The target is an RNase H type-1 domain-containing protein from Fagaceae.

Target sequence, possibly a single domain: MQNWKPPTGQLYKLNFDAATFENGSGIGAVIRNAAEEVMVALSARGAVVVDSEEAEALACRKALEFAIDAGFSELIVEGDNAMVIKAVSSSSPNWSRLGVIYDDIGCLAAGLRYVVFNCIRRSANSVAHSLAHYATVLDEKIVWLEDSPPPARDALYFDSFVING

Starting minibinder: ETTTYTRRRLPDGRVPSRIPLPGVGQTLILNARGEIVEILYASPELARQPIRLTVVVDRDDRRVVIRYERQ

Structure prediction before any mutation:
Amino acid sequence: MQNWKPPTGQLYKLNFDAATFENGSGIGAVIRNAAEEVMVALSARGAVVVDSEEAEALACRKALEFAIDAGFSELIVEGDNAMVIKAVSSSSPNWSRLGVIYDDIGCLAAGLRYVVFNCIRRSANSVAHSLAHYATVLDEKIVWLEDSPPPARDALYFDSFVING
Amino acid sequence: ETTTYTRRRLPDGRVPSRIPLPGVGQTLILNARGEIVEILYASPELARQPIRLTVVVDRDDRRVVIRYERQ
């Protein structure tokens, strides 16, 4: 079982996830600092998708756009889909059907002062997962600014409890 | 499309005077009562877009709730 760990120093950690459902997808994203404080969080409906890779790739793009718009330039980005993380970590062109999405992510990442992409297990991504699933009941986008999102309360508590006791 | 932003009030209970709104290229400047004094736009084109913005200061939840509606 992998546990979420806060970033070191002045870096921020961006966790993202997607959920799929019959008529759309859900996107969850959260940025936390070294003190485990939520800087910003997002829960939003996404597009209808073919499969989980597409949902996760779109969520990654949205999370990066959101992070950049929120003013973050030095990020450790974590997701729990190995195919997506491998694709976004590659410096080579992606010729798959999702290549446009991965190219967009590459362009966004190129604008950051520092970025790394890490694949993590779902147990270390539970806050983002909770936000993605919360999106299934939304007909609007919700953004939390320096505030702990209630839909991820238990996940935030779990992440903090494991680290601190 | 509607976006709702929530922002926790400062530890002393005051309304934050500056609230950036990620995703919409705008920053709100608020007075102590939560009334909009100024909107800072990332570009002049954004200032001409039809939007509806409401700010509610929730004393019981210790939050500022901002609803942003774009036509």

Every structure and effect on binding here is a computed estimate, presumably reasonable but never measured.

Does changing the binder's Thr2 to Asn, Thr4 to Asn and Tyr5 to Leu strengthen binding, weaken it or make no difference?

Prediction: A much weaker binder. All three sit on the binder's first strand, which pairs with a target strand. Thr2 and Thr4 make backbone hydrogen bonds to the target's Lys141, Thr4 also to Val143, and Tyr5 rests against its Val143 and Leu145. The variant cannot be placed reliably, perhaps because Asn favors strands less than Thr does. The starting design stays.

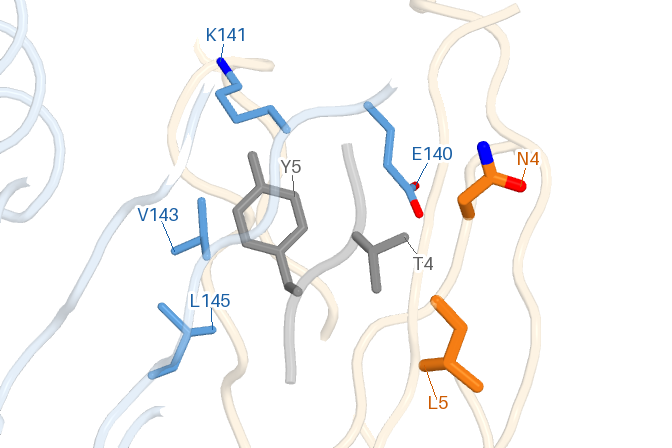
Thr4 to Asn and Tyr5 to Leu, overlaid on the earlier pose, with old side chains gray, new ones orange and the target's Glu140, Lys141, Val143 and Leu145 blue. Only one of the repeated predictions is pictured each time, with dashes for its possible hydrogen bonds; a bond that most other predictions lack is treated as absent in the text.

With Thr4 to Phe, Arg7 to Lys and Arg67 to Lys in the binder, is the complex more or less stable?

Prediction: Far less stable, with no dependable binding position. In the starting design, which stays, Thr4 hydrogen-bonds to the target's Glu140. Arg67, on the sixth strand, forms a salt bridge with that same glutamate, and Arg7 forms one with the target's Glu146. Lys keeps the charge but offers fewer hydrogen bonds, and Phe has no polar group, so any of these edits could matter.

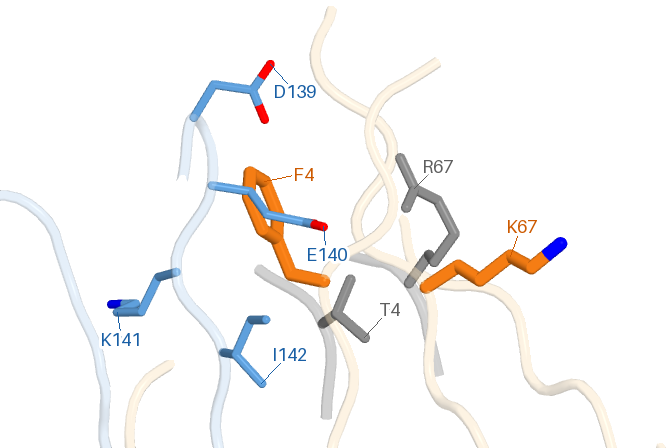
Thr4 to Phe and Arg67 to Lys, overlaid on the earlier pose near target Glu140.

Is the binder with Thr3 to Ile, Tyr5 to Phe and Gln49 to Glu affinity-enhancing, affinity-reducing or neutral?

Prediction: Affinity-enhancing, so all three edits carry forward. Ile3 lies against the target's Lys141 as Thr did, and Phe5 still covers its Val143 and Leu145. Position 49, in a loop, makes no lasting contact either way, while the binder's Pro22 loses touch with target Phe66. Greasier side chains may suit these nonpolar neighbors, including the lysine's hydrocarbon stem, but no single edit can be credited.

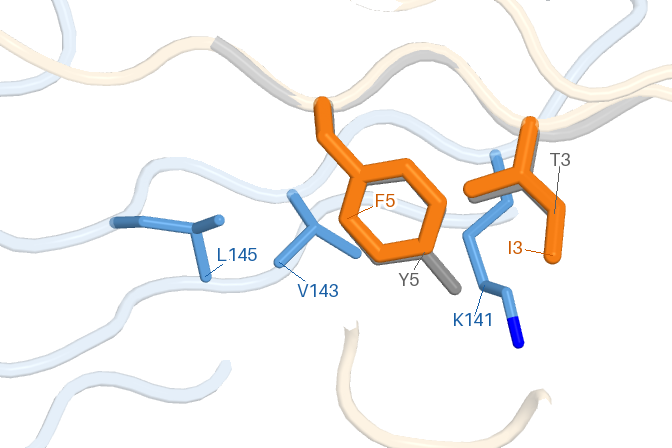
Thr3 to Ile and Tyr5 to Phe beside target Lys141, Val143 and Leu145.

What is the likely effect of the binder edits Phe5 to Val and Arg8 to Phe?

Prediction: A large loss in binding, and both edits are dropped. Val has much less surface than Phe to lay over the target's Val143 and Leu145, and Phe8 removes a positive charge beside its Asp147. These explanations are tentative, since the variant has no trustworthy pose.

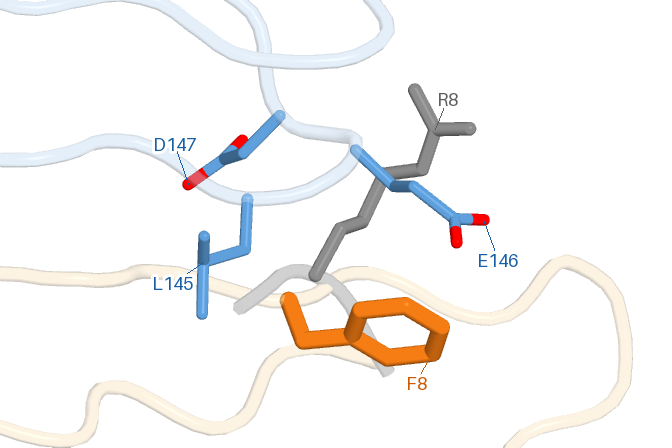
Arg8 to Phe, overlaid on the earlier pose near target Glu146 and Asp147.

Do Glu1 to Asn and Pro22 to Arg leave binding intact?

Prediction: No, they impair it severely, and the modelled placement becomes uncertain. In the best design so far, which stands, Glu1 forms a salt bridge with the target's Lys141. Pro22, in a binder loop, nestles against target Asp69, Ala70 and Leu145. Asn gives up the charge, and a long, flexible Arg may fit poorly where a compact ring sits.

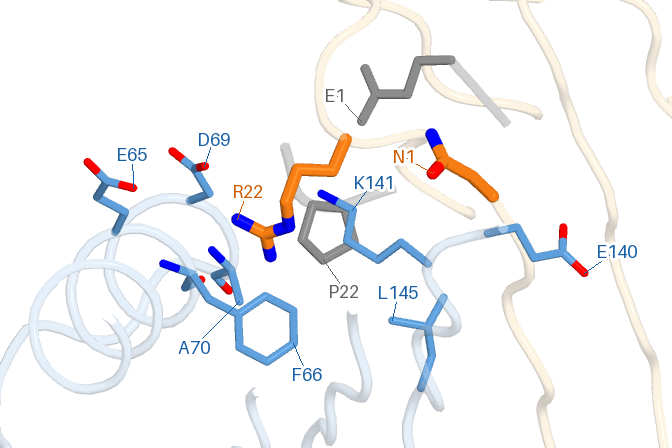
Pro22 to Arg and Glu1 to Asn, overlaid on the earlier pose near target Asp69, Ala70, Lys141 and Leu145.

Do Glu1 to Val, Phe5 to Asp and Arg63 to Val make a stronger binder, a weaker one or neither?

Prediction: A far weaker binder, so none is kept. Arg63, on the binder's sixth strand, has a salt bridge to the target's Asp147 and a hydrogen bond to its Ser148 backbone. Val can supply neither, nor replace Glu1's bridge to target Lys141. Asp5 would also put a charge against the nonpolar target pair Val143 and Leu145. No convincing pose emerges to help separate these costs.

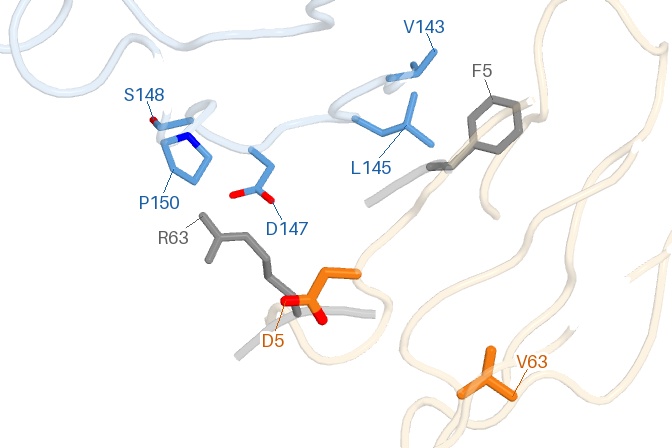
Arg63 to Val and Phe5 to Asp, overlaid on the earlier pose near target Val143, Leu145, Asp147 and Ser148.

If Thr4 to Trp and Pro22 to Tyr go into the binder, how does the stability of the complex change?

Prediction: It falls sharply, and the edits are discarded. Trp4 keeps a hydrogen bond to the target's Glu140 and adds contact with its Ile142. Tyr22 trades target Asp69 for Val40 while holding on to Ala70 and Leu145. The binder's Thr2, however, loses its backbone bond to target Lys141. The bulky rings may disturb the fit, though the contacts hardly explain so large a drop.

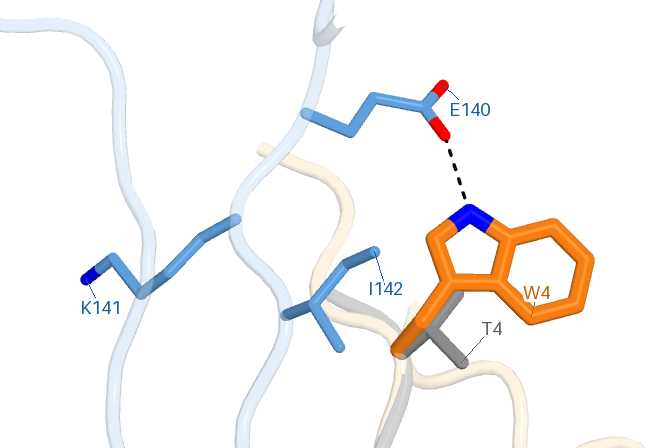
Thr4 to Trp beside target Glu140, Lys141 and Ile142.

How does the binder with Thr2 to Val, Thr6 to Val and Arg7 to Leu rate for affinity: enhanced, reduced or neutral?

Prediction: Reduced, so the best design so far is unchanged. Val2 keeps Thr's contacts, and Val6 exchanges a hydrogen bond to the target's Asp147 for contact with its Trp144. Leu7 still touches target Leu145 but cannot form the salt bridge to Glu146, a plausible source of the loss. The binder's Arg63 also sits less snugly against target Asp147.

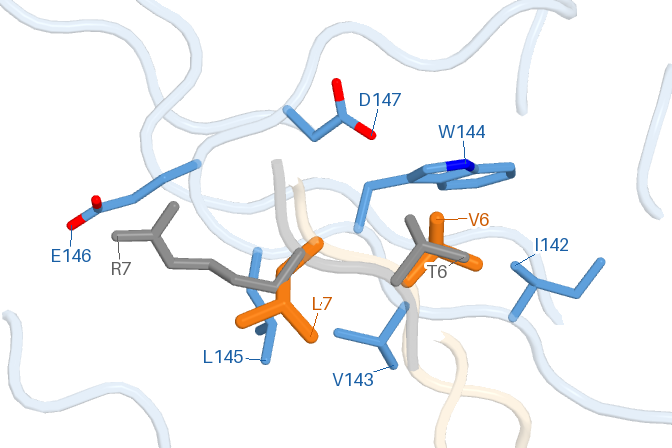
Thr6 to Val and Arg7 to Leu beside target Trp144, Leu145, Glu146 and Asp147.

What are Thr4 to Ile and Thr6 to Val likely to do to the binder?

Prediction: Improve its binding, and both carry forward. They give up hydrogen bonds to the target's Glu140 and Asp147, and instead Ile4 meets its Ile142 and Val6 its Trp144. Both keep their backbone pairing, although the binder's Thr2 loses its bond to target Lys141. Like Thr, Ile and Val are branched near the backbone and suit strands, so the pair may add nonpolar contact with little disturbance.

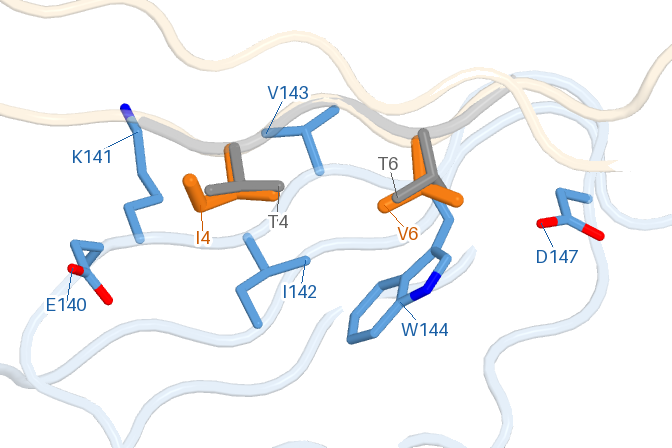
Thr4 to Ile and Thr6 to Val beside target Glu140, Ile142, Trp144 and Asp147.

Does binding survive Phe5 to Trp, Val6 to Met and Arg8 to Leu in the binder?

Prediction: No, it is badly impaired, and no pose can be trusted. Trp5 and Met6 need more room along the target's Val143, Trp144 and Leu145, while Leu8 cannot make the salt bridge that Arg8 currently forms with its Asp147. Crowding or lost charge could be responsible, and the edits are set aside.

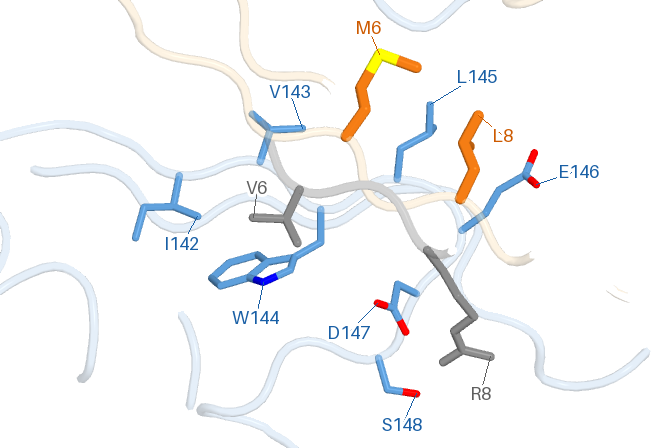
Val6 to Met and Arg8 to Leu near target Trp144 and Asp147.

Is the binder stronger, weaker or unchanged with Ile4 to Trp, Val6 to Thr and Arg8 to Gly?

Prediction: Much weaker, so nothing carries forward. The binder shifts on the target. Trp4 still reaches target Ile142 but loses the backbone bond to Lys141, Thr6 leaves Trp144, and Gly8 only grazes Asp147, with no salt bridge. The binder's Arg67 also loses its bridge to target Glu140. A large ring and a flexible glycine may together unsettle the strand.

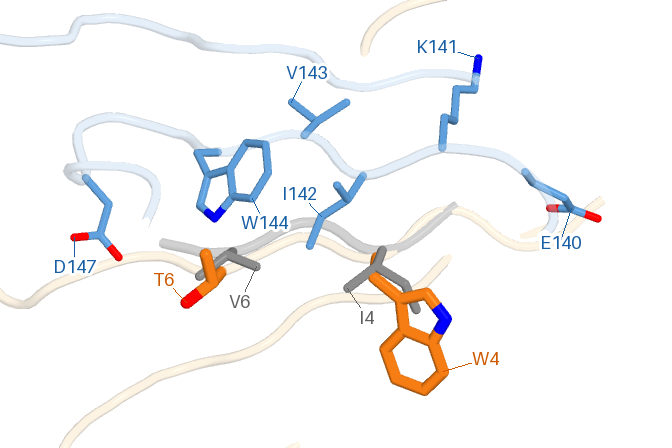
Ile4 to Trp and Val6 to Thr near target Lys141, Ile142 and Trp144.

Would Arg9 to Leu and Gln26 to Met in the binder make the complex more or less stable?

Prediction: More stable, and both edits join the best design so far. Position 9 is in a loop and position 26 on the third strand, and neither touches the target consistently, before or after. The contacts do not explain this gain, which might come from the binder's own fold.

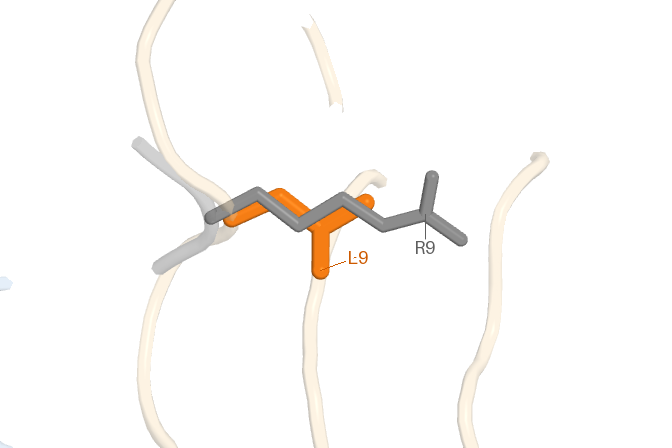
Arg9 to Leu, with no target residue close enough to draw.

Do the binder edits Arg7 to Lys, Ile19 to Leu and Arg63 to Phe enhance affinity, reduce it or leave it alone?

Prediction: They reduce it greatly and are dropped. Lys7 keeps the salt bridge to the target's Glu146, with less close contact, and position 19, on the second strand, only brushes target Leu145 either way. The biggest change is at Phe63, which touches target Pro150 but abandons the bonds to Asp147 and Ser148. That makes it the leading suspect, though it is not tested alone.

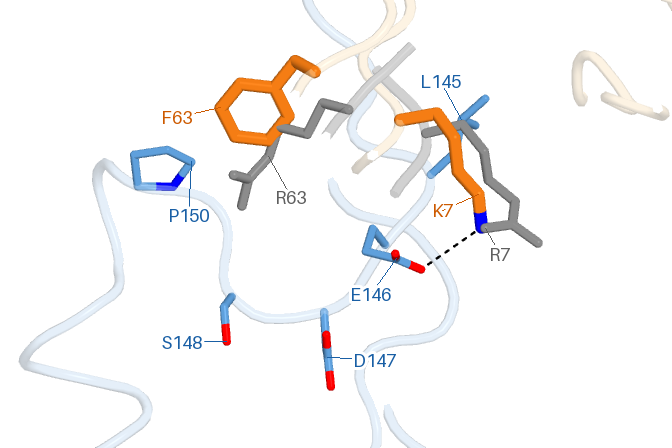
Arg7 to Lys and Arg63 to Phe near target Glu146, Asp147, Ser148 and Pro150.

What is the likely result of Val6 to Thr and Val37 to Glu in the binder?

Prediction: No real change in binding, so the valines stay. Thr6 regains its hydrogen bond to the target's Asp147 while still touching Trp144, and position 37, on the fourth strand, has no regular target contact. Elsewhere in the binder, Thr2 recovers its backbone bond and Arg63 loses some contact with target Asp147. Position 6 seems to accept either of these similarly shaped side chains.

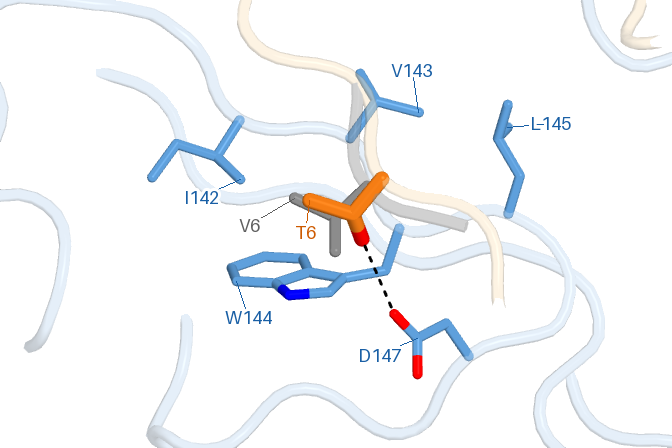
Val6 to Thr beside target Trp144 and Asp147.

Is binding preserved when the binder's Glu1 changes to Ala and Arg7 to Glu?

Prediction: No, it suffers heavily, and neither edit is kept. Glu1 only skims the target's Lys141 at this stage, so Ala gives up little. Glu7 still touches target Leu145, but replaces the salt bridge to Glu146 with a negative charge in an already acidic region, the likelier problem. The binder's Arg63 also loses some contact with target Asp147.

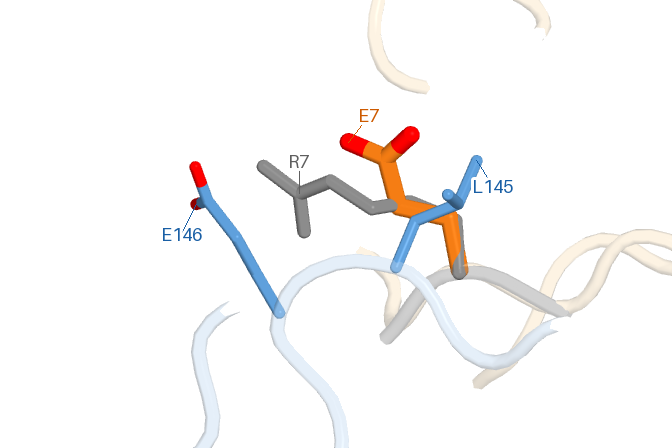
Arg7 to Glu beside target Leu145 and Glu146.

Stronger, weaker or the same: what becomes of the binder with Ile4 to Val and Pro22 to Asp?

Prediction: It is far weaker, and the best design so far stands. The shorter Val4 keeps its backbone bonds but no longer reaches the target's Ile142. Asp22 stays against target Ala70 and Leu145 but loses Asp69, whose charge could repel it. Either edit, or both, may be responsible.

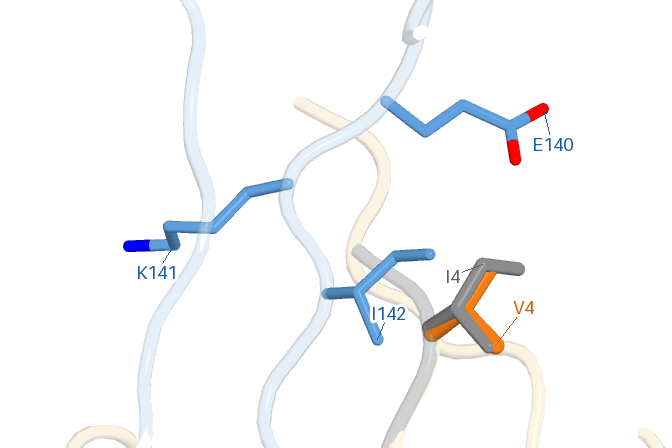
Ile4 to Val beside target Glu140, Lys141 and Ile142.

With Ile4 to Leu and Pro20 to Phe in the binder, does the complex gain or lose stability?

Prediction: It is about equally stable, so the edits are not adopted. Leu4 reproduces Ile's contacts with the target's Glu140 and Ile142, along with its backbone bonds, suggesting that a similarly sized nonpolar side chain will do. On the second strand, Phe20 reaches target Ala70 where Pro only grazed Leu145, without a net benefit for the pair.

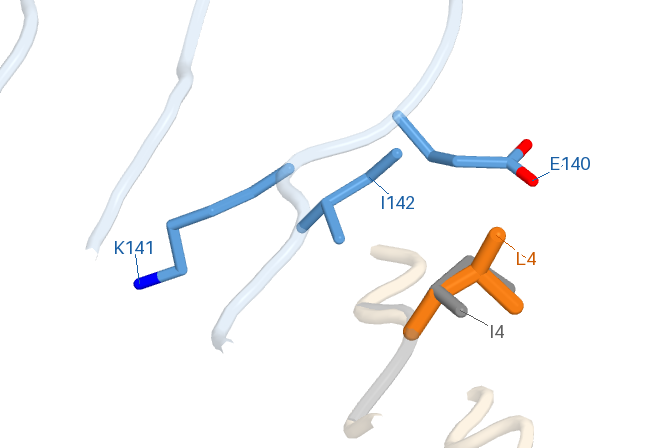
Ile4 to Leu beside target Glu140, Lys141 and Ile142.

Are the binder edits Ile3 to Lys and Phe5 to Ile, together, affinity-enhancing, affinity-reducing or neutral?

Prediction: Strongly affinity-reducing, and both are dropped. Lys3 still lies against the target's Lys141, but now brings two positive charges close together. Ile5 touches target Leu145 and misses Val143, whereas the Phe ring spans both. Repulsion and poorer coverage probably contribute, in unknown proportions.

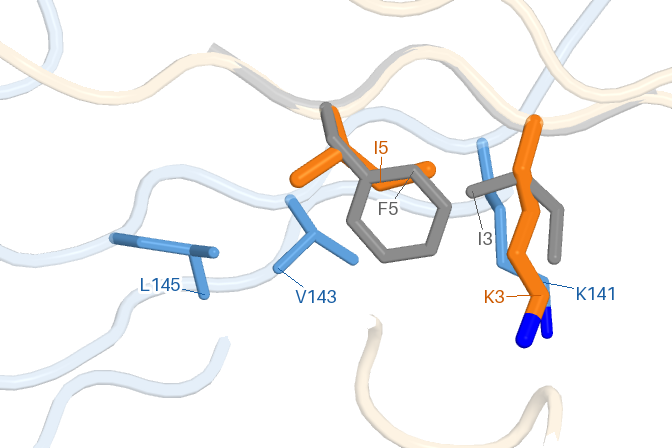
Phe5 to Ile and Ile3 to Lys beside target Lys141, Val143 and Leu145.

What should we expect from Ile4 to Gln, Arg7 to Asn and Arg8 to Tyr in the binder?

Prediction: A large loss in binding, so none is retained. Gln4 keeps Ile's contacts and adds a hydrogen bond to the target's Glu140, and Tyr8 still lies against its Asp147. Asn7, though, loses target Glu146 altogether. Removing two positive charges beside these acidic residues plausibly outweighs the new bond.

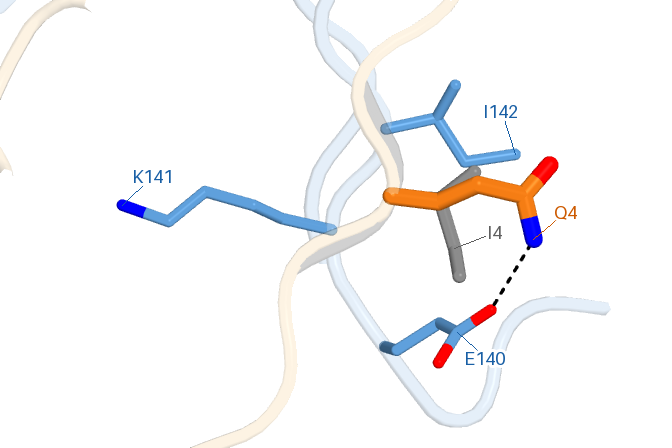
Ile4 to Gln beside target Glu140, Lys141 and Ile142.

The best design overall combines Thr3 to Ile, Thr4 to Ile, Tyr5 to Phe, Thr6 to Val, Arg9 to Leu, Gln26 to Met and Gln49 to Glu. It has a confidently modelled interface and is predicted to bind far better than the starting design.

Final sequence: ETIIFVRRLLPDGRVPSRIPLPGVGMTLILNARGEIVEILYASPELAREPIRLTVVVDRDDRRVVIRYERQ

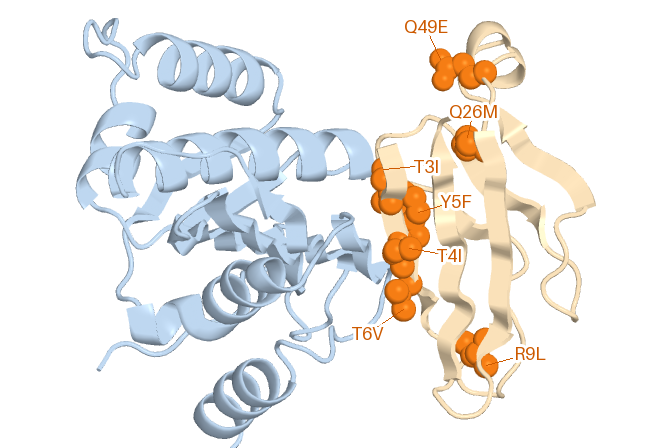
The final complex, with the target pale blue, the binder pale orange and side chains that differ from the start as orange spheres.

For this target, the predictions favor a binder strand that pairs its backbone with target Lys141, Val143 and Leu145 and carries a nonpolar middle. That means Ile at binder position 3, Ile or Leu at 4 against target Ile142, Phe at 5 across Val143 and Leu145, and Val or Thr at 6 beside Trp144. The binder's compact Pro22 adds contact with the target's Asp69, Ala70 and Leu145.

Around that core, they favor arginines facing the target's acids: binder Arg7 with Glu146, Arg8 and Arg63 with Asp147, and Arg67 with Glu140. They argue against removing those arginines, placing like charges together, putting large rings at position 4, or replacing Phe5 or Pro22. Because every step changes several residues, these preferences are inferences from combined edits.